The target is archease from the TACK group.

Target sequence: MRWYRELPHMSDALMEAYGRTMPEVFANAARAMMSIMLDVRRVRGALEERCEVQGDDVENLLYNWLECVLNKLQVDGNAFTRFHIDMDDRGTRLSAIMKGERYDPSRHGMGREVKAVTYHMMSVGRRDGLYYARFLLDL

Starting binder: QPTATITEGEPVRVELPSGEVIEVSEDSPNNPDPFAMEDKDEDGNETLIVIYKDRVYRFRIIRQ

In silico complex, binder last:
């Protein structure tokens, strides 16, 4: 089962991801973003890369994290869809191991193009023991 | 702990503390409300996490 969903929005993709921990919700948020552009279930773990990200607060950290993952696809042509994340207690720094492979539209599908991660409507929190992250993707 | 009975090929229905009964699907596509996820508790028991109207509910899964 997916630990993310798309919420109603008039023009862009409003996503919400969940997790048992903050690192899990960040991993699931990146997977949610990738699911807009391609079929994440068809991506294999042939490549492994690291990403180090900092932010002024947890929302800025999420923004910079999603930008890291998006740039790997947009700049390098690599689709990462599985993540192991270590995060500091303050939610201002993370280190990620990312697994994926070179993007191939014929194997991975072609979804909607994500032009940018936006900071608008971005929210990270916890409700009833479940962490969540909500974010808007400019299509 | 309240329970959710999952029978293959049948809709899953759960009763909220309010008494409202809602239907949940494992295949819920984009924009579902309710939305459900499967998890395990500390003892390894399967649980169903249901998000409905911005609230989170947890049920112990009984499979039939």
């Amino acid at each position: 089962m997916r630990w993310y969903r798309e919420l109603p929005h008039m023009s862009d993709a409003l996503m919400e991801a969940y997790g048992r921990t903050m690192p899990e919700v960040f991993a699931n948020a990146a997977r949610a973003m990738m699911s807009i552009m391609l079929d994440v279930r068809r991506v294999r773990g042939a490549l492994e890369e690291r990403c180090e990200v900092q932010g002024d607060d947890v929302e800025n950290l999420l923004y910079n994290w999603l930008e890291c993952v998006l740039n790997k696809l947009q700049v390098d042509g690599n689709a990462f869809t599985r993540f192991h994340i270590d995060m500091d207690d303050r939610g201002t720094r993370l280190s990620a191991i990312m697994k994926g492979e070179r993007y191939d539209p014929s194997r991975h599908g072609m979804g909607r193009e994500v032009k940018a991660v936006t900071y608008h409507m971005m929210s990270v929190g916890r409700r009833d023991g479940l962490y969540y992250a909500r974010f808007l993707l400019d299509l | 702990q309240p329970t959710a009975t999952i029978t293959e090929g049948e809709p899953v229905r759960v009763e909220l503390p309010s008494g409202e009964v809602i239907e949940v699907s494992e295949d819920s596509p984009n924009n579902p409300d309710p939305f459900a996820m499967e998890d395990k508790d500390e003892d390894g028991n399967e649980t169903l996490i249901v998000i409905y109207k911005d609230r989170v509910y947890r049920f112990r899964i009984i499979r039939q």

All structures and binding changes here come from a computer model assessing predicted interfaces; none is measured.

## Round 1: binder position 56

Here is the call for V56->Y: predicted binding is down. In the starting design, our template, V56 sits in strand 6, resting against the target's R127, D128 and L130 and making a backbone hydrogen bond to D128. Tyrosine reaches the same residues but loses that bond, and the binder's I51 parts from target L130. The larger ring probably holds the strand away from the target. We keep valine.

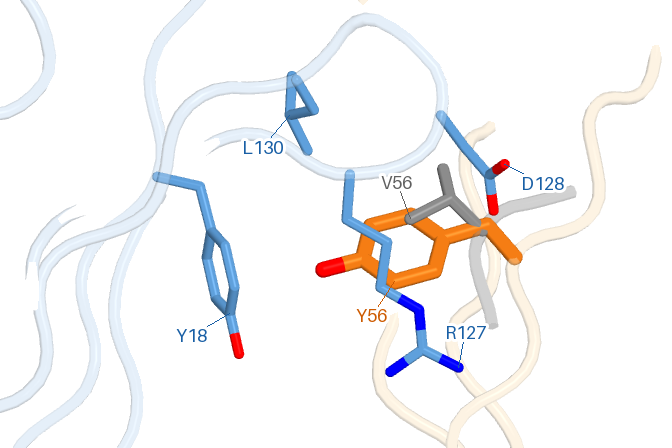
V56->Y beside target Y18, R127, D128 and L130, with the old side chain gray, the new one orange and target residues blue. Each close-up shows one of several predicted models, with close polar atoms joined by dashes; only those that persist from model to model count as bonds in the text.

## Round 2: binder positions 31 and 35

In silico, N31->G with F35->L should lower affinity for the target. The binder's loop residue N31 shares a backbone hydrogen bond with target E6 and leans on P8, whereas glycine only grazes the target. In strand 4, F35 covers target Y4, R5 and Y18; leucine keeps the tyrosines but lets go of R5.

New salt bridges from binder D33 and D54 to R5 apparently do not compensate. Either mutation could be responsible, and neither stays.

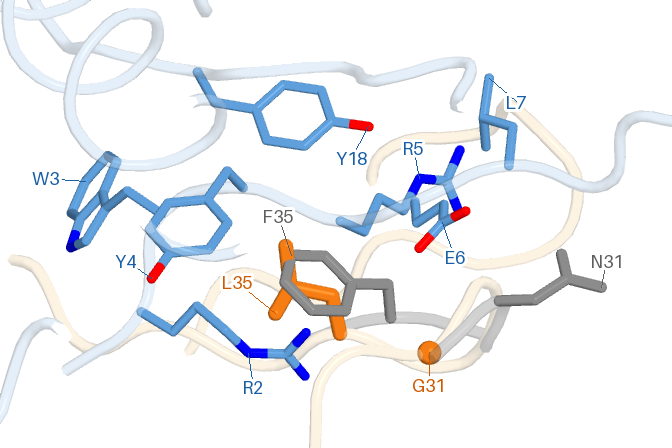
N31->G and F35->L near target R2, Y4, R5, E6 and Y18.

## Round 3: binder positions 29 and 58

Now P29->D with R58->W, and the predicted consequence for complex formation is a gain. Loop position 29 goes from brushing target R2 to making no lasting contact. In strand 6, tryptophan preserves the arginine's hydrogen bond to the backbone of target D128 and also lies against G129 and L130. That suits an indole, which combines a hydrogen bond donor with a broad nonpolar face.

The binder's R55 also gains a salt bridge to D128, while its N31 releases target E6 and P8. Tryptophan is the likelier contributor, though it is not tested alone. Both mutations enter the template.

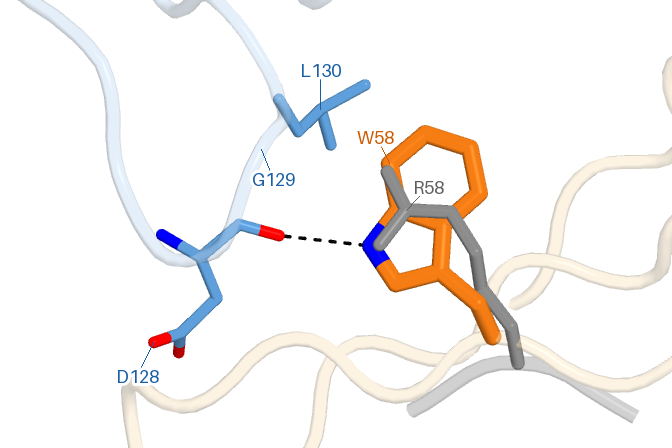
R58->W beside target D128, G129 and L130.

## Round 4: binder positions 35 and 56

Computed for F35->D with V56->A: much weaker binding. The model cannot place this binder reliably, so we reason from the old contacts. Aspartate puts a charge where a ring covered target Y4, R5 and Y18, and alanine trims the side chain facing R127, D128 and L130. Removing nonpolar surface at both sites plausibly leaves too little to hold the complex together. The template stands.

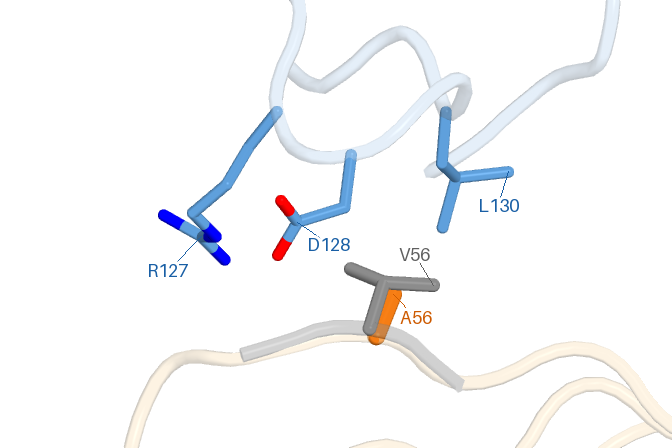
V56->A laid onto the earlier design's pose, beside target R127, D128 and L130.

## Round 5: binder positions 35 and 51

F35->M with I51->Y is predicted to render the binder far less potent at binding the target, again without a trustworthy arrangement. In the template, F35 and strand 5's I51 both touch target Y18. Methionine gives up the flat aromatic face, while tyrosine may crowd the space that isoleucine fills. We cannot separate these effects, and we discard both mutations.

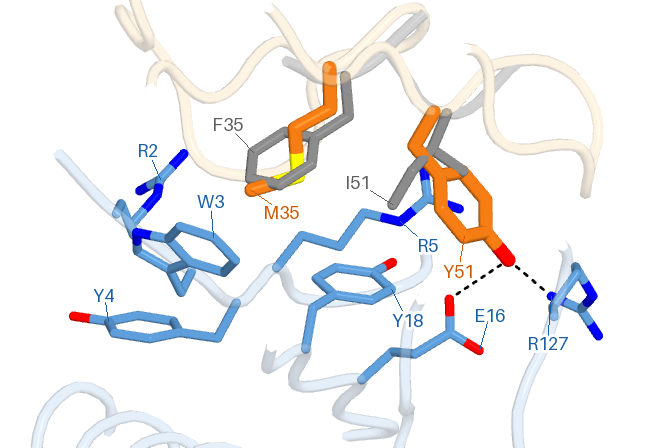
F35->M and I51->Y near target W3, Y4, R5, Y18 and R127.

## Round 6: binder position 37

Here is the call for M37->Y: predicted binding is sharply down. The binder's M37, in strand 4, nestles against target W3 and Y18. With tyrosine, no dependable complex emerges. This is a lone mutation, so the position clearly matters to the model. Perhaps a flexible methionine can mold itself to those aromatics where a rigid ring cannot. Methionine stays.

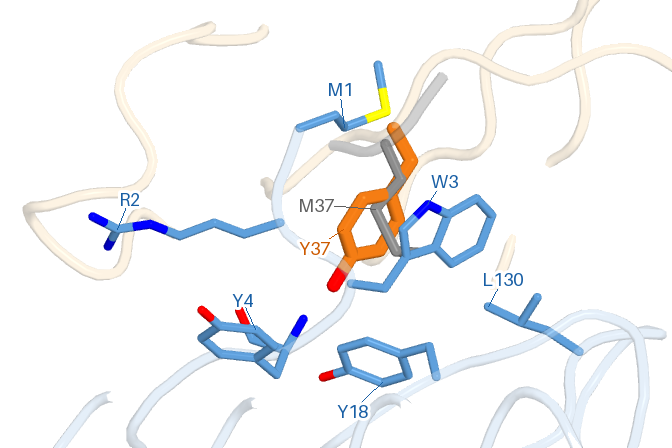
M37->Y near target M1, W3, Y18 and L130.

## Round 7: binder positions 37 and 51

In silico, M37->I with I51->A should lower affinity greatly. Isoleucine at 37 still meets target W3 and Y18, but alanine at 51 abandons Y18 and L130 and merely skims R5. The binder shifts: its D39 no longer rests against target R20, nor its V56 against R127. A hollow left by alanine could explain this, as could isoleucine's branched shape. We keep neither.

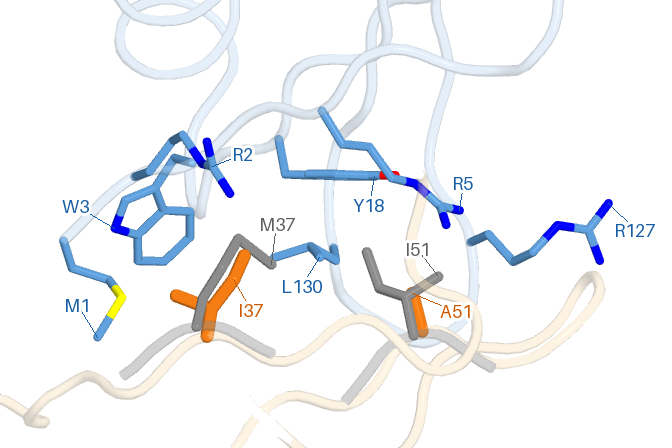
M37->I and I51->A near target W3, R5, Y18 and L130.

## Round 8: binder positions 26 and 47

For E26->P with T47->I, the modelled consequence for complex formation is a gain. Neither residue at loop position 26 holds a consistent target contact here, and the new isoleucine in strand 5 only just reaches target R20. Nearby, binder K40 gains a backbone hydrogen bond to R20, while D39 stops lying against it.

The direct contacts explain little. Proline may stiffen the loop, and isoleucine may steady the strand. Both join the template.

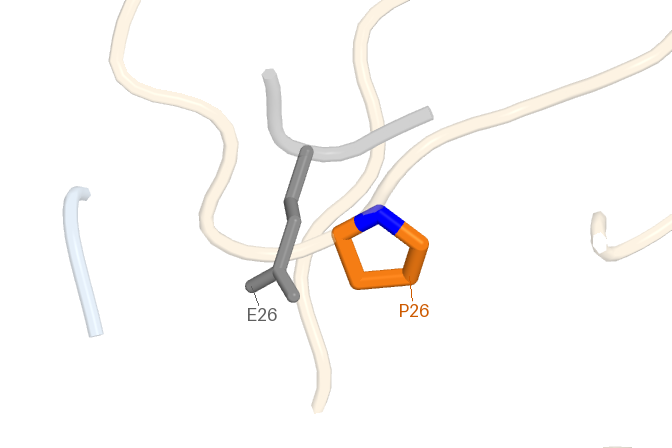
E26->P, with no target residue close enough to be drawn.

## Round 9: binder positions 47 and 56

Computed for I47->L with V56->A: weaker binding. Leucine, like isoleucine, hardly meets target R20. Alanine keeps the backbone bond to target D128 and the contact with L130, but no longer nestles against R127 and D128. The binder also loses hydrogen bonds from S28 to target R2 and from K40 to R20.

Together with round 1, this suggests that valine is a good size for position 56, though leucine may share the blame. The template is unchanged.

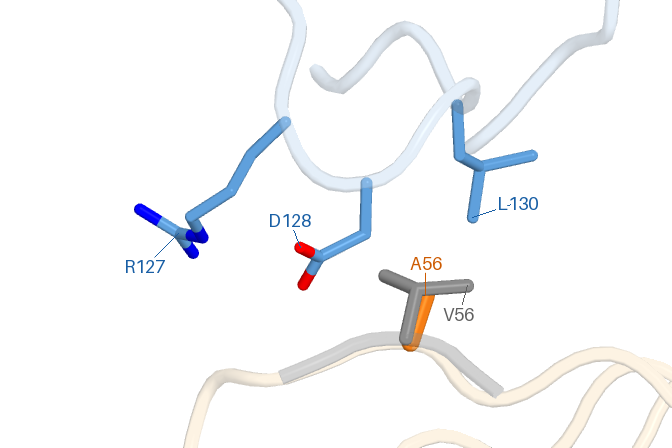
V56->A beside target R127, D128 and L130.

## Round 10: binder positions 32 and 58

P32->W with W58->Q is expected to render the binder far less potent. Tryptophan at loop position 32 retains the backbone bond to target R5 and adds contact with L7 and P8. Glutamine at 58, however, gives up everything the indole held: target R20, G129, L130 and the D128 backbone. The bond from binder K40 to R20 goes too.

Losing W58 is the likelier cause, which fits round 3, although this is another paired change. Neither mutation is kept.

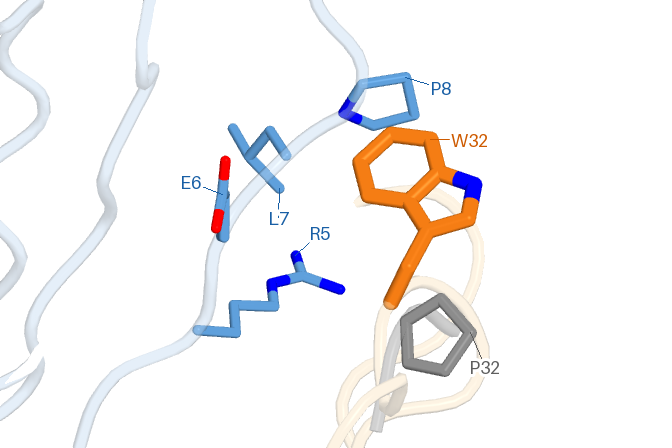
P32->W beside target R5, E6, L7 and P8.

## Round 11: binder position 31

Here is the call for N31->D: predicted binding is essentially flat. In the current template, this loop residue has no persistent contact with the target, and aspartate creates none. The added charge presumably finds no partner. We stay with asparagine.

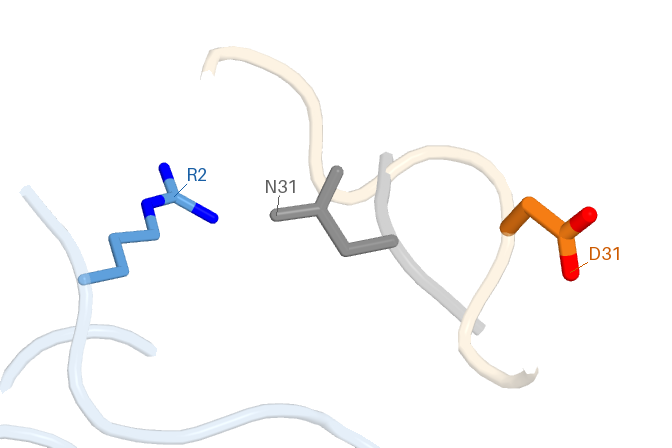
N31->D near target R2.

## Round 12: binder position 39

In silico, D39->E should lower affinity. The binder's D39, in strand 4, lies against target W3 and forms a salt bridge with R20. Glutamate touches both, but the salt bridge disappears, along with binder K40's backbone bond to R20. The charge is identical, so the extra methylene probably carries the carboxylate out of position. Aspartate remains.

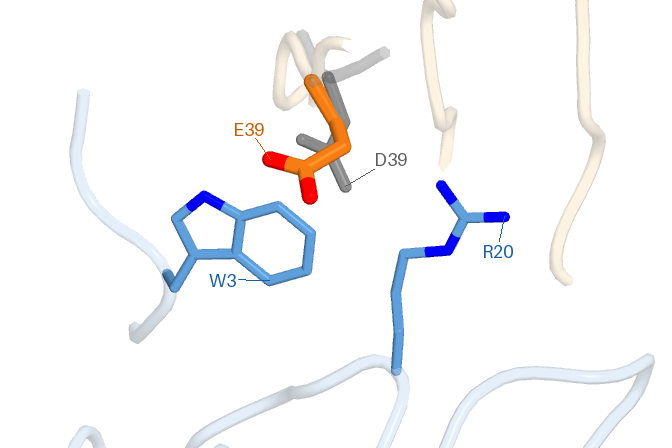
D39->E beside target W3 and R20.

## Round 13: binder positions 49 and 55

With I49->V and R55->F, the predicted consequence for complex formation is a large loss, and the binder's placement becomes uncertain. In the template, strand 5's I49 contacts target W3 and L130, and strand 6's R55 pairs with D128. Valine has less reach, and phenylalanine cannot form a salt bridge. Either could matter, and we drop both.

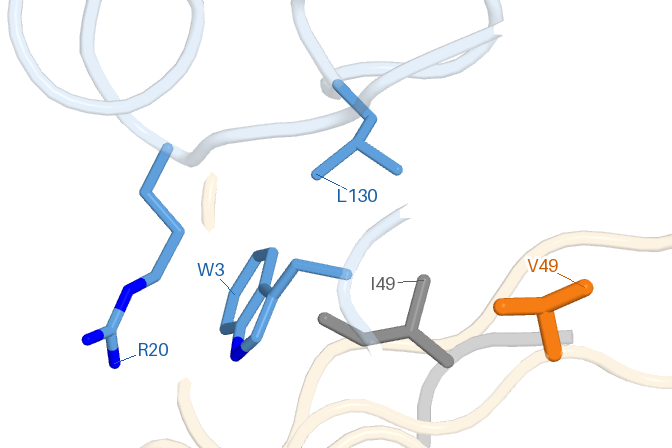
I49->V near target W3, R20 and L130.

## Round 14: binder positions 27 and 28

Computed for D27->S with S28->T: practically unaltered binding. Loop position 27 is marginal to the interface with either residue. Threonine at 28 loses serine's backbone bond to target R2, while binder N31 picks up a hydrogen bond to R5 and a contact with L7. The loop seems to trade one attachment for another, so the template stands.

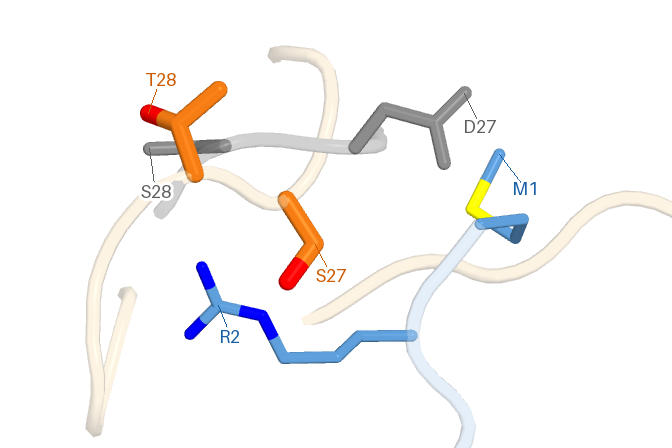
D27->S and S28->T near target M1 and R2.

## Round 15: binder position 32

P32->D is predicted to render the binder more potent. Proline made a backbone hydrogen bond to target R5, which aspartate only brushes, so look at the neighbors. Binder N30 gains a backbone bond to target R2, and N31 now bonds to both R2 and R5. In exchange, binder S28 loses its bond to R2, and F35 leaves target Y4.

Removing proline may let the loop settle differently, and a negative charge may suit the nearby arginines. This mutation enters the template.

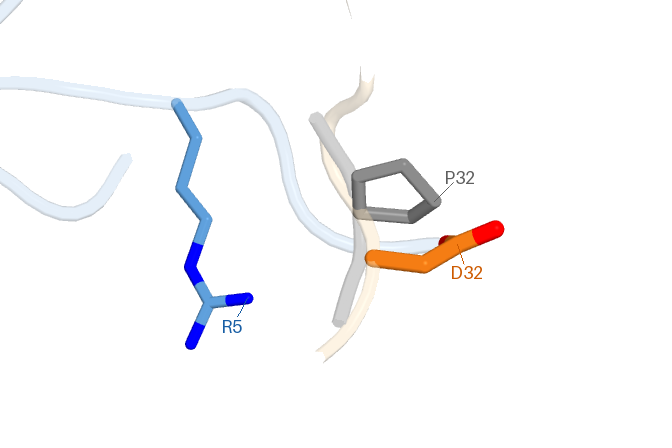
P32->D beside target R5.

## Round 16: binder position 54

Here is the call for D54->E: predicted binding is about flat. The binder's loop residue D54 makes a backbone hydrogen bond to target R127, whereas glutamate has only glancing contact with R127 and D128. That bond apparently contributes little. We keep aspartate.

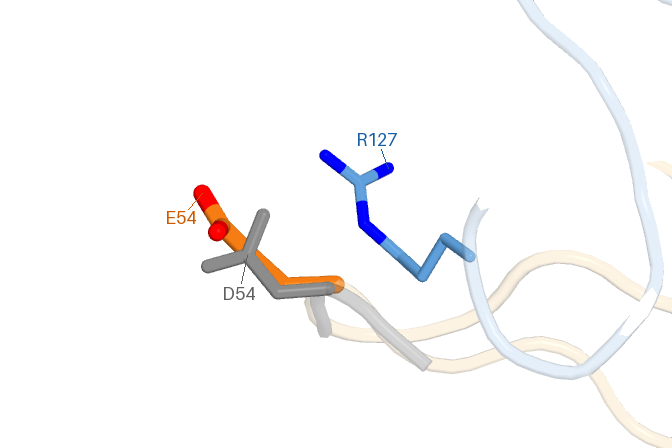
D54->E beside target R127.

## What this target wants

The best design comes from round 15 and carries E26->P, P29->D, P32->D, T47->I and R58->W. Its predicted binding is far better than the starting design's, and its modelled interface is confident.

Final binder: QPTATITEGEPVRVELPSGEVIEVSPDSDNNDDPFAMEDKDEDGNEILIVIYKDRVYWFRIIRQ

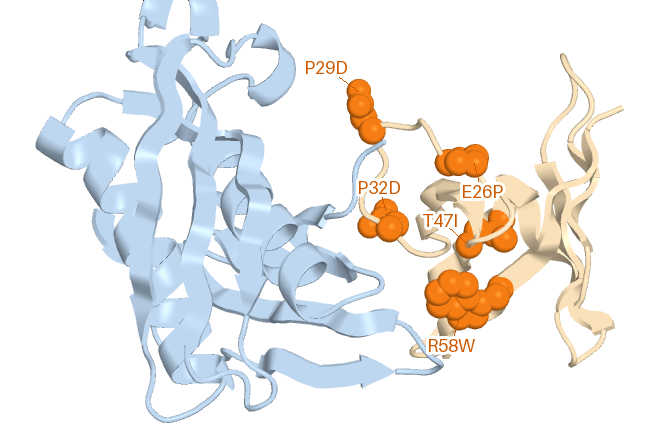
The final complex, with the target pale blue, the binder pale orange and side chains that differ from the start as orange spheres.

The predictions favor a closely fitted nonpolar core over target W3, Y18 and L130. On the binder, that means aromatic F35, flexible M37, aliphatic I49 and I51, compact V56, and W58, which combines nonpolar contact with a bond to the target's D128 backbone. Much of this evidence comes from paired mutations, so individual contributions remain uncertain.

Around that core, they favor short, acidic D39 against target R20, and positive R55 opposite target D128. The binder's loop from 29 to 33 does best with small polar and acidic residues facing target R2 and R5, while positions 27, 28, 31 and 54 tolerate the conservative swaps tried.

The changes to avoid, by these predictions, are tyrosine at binder positions 37 or 56, a longer acid at 39, and combinations that shrink the core side chains or make them polar.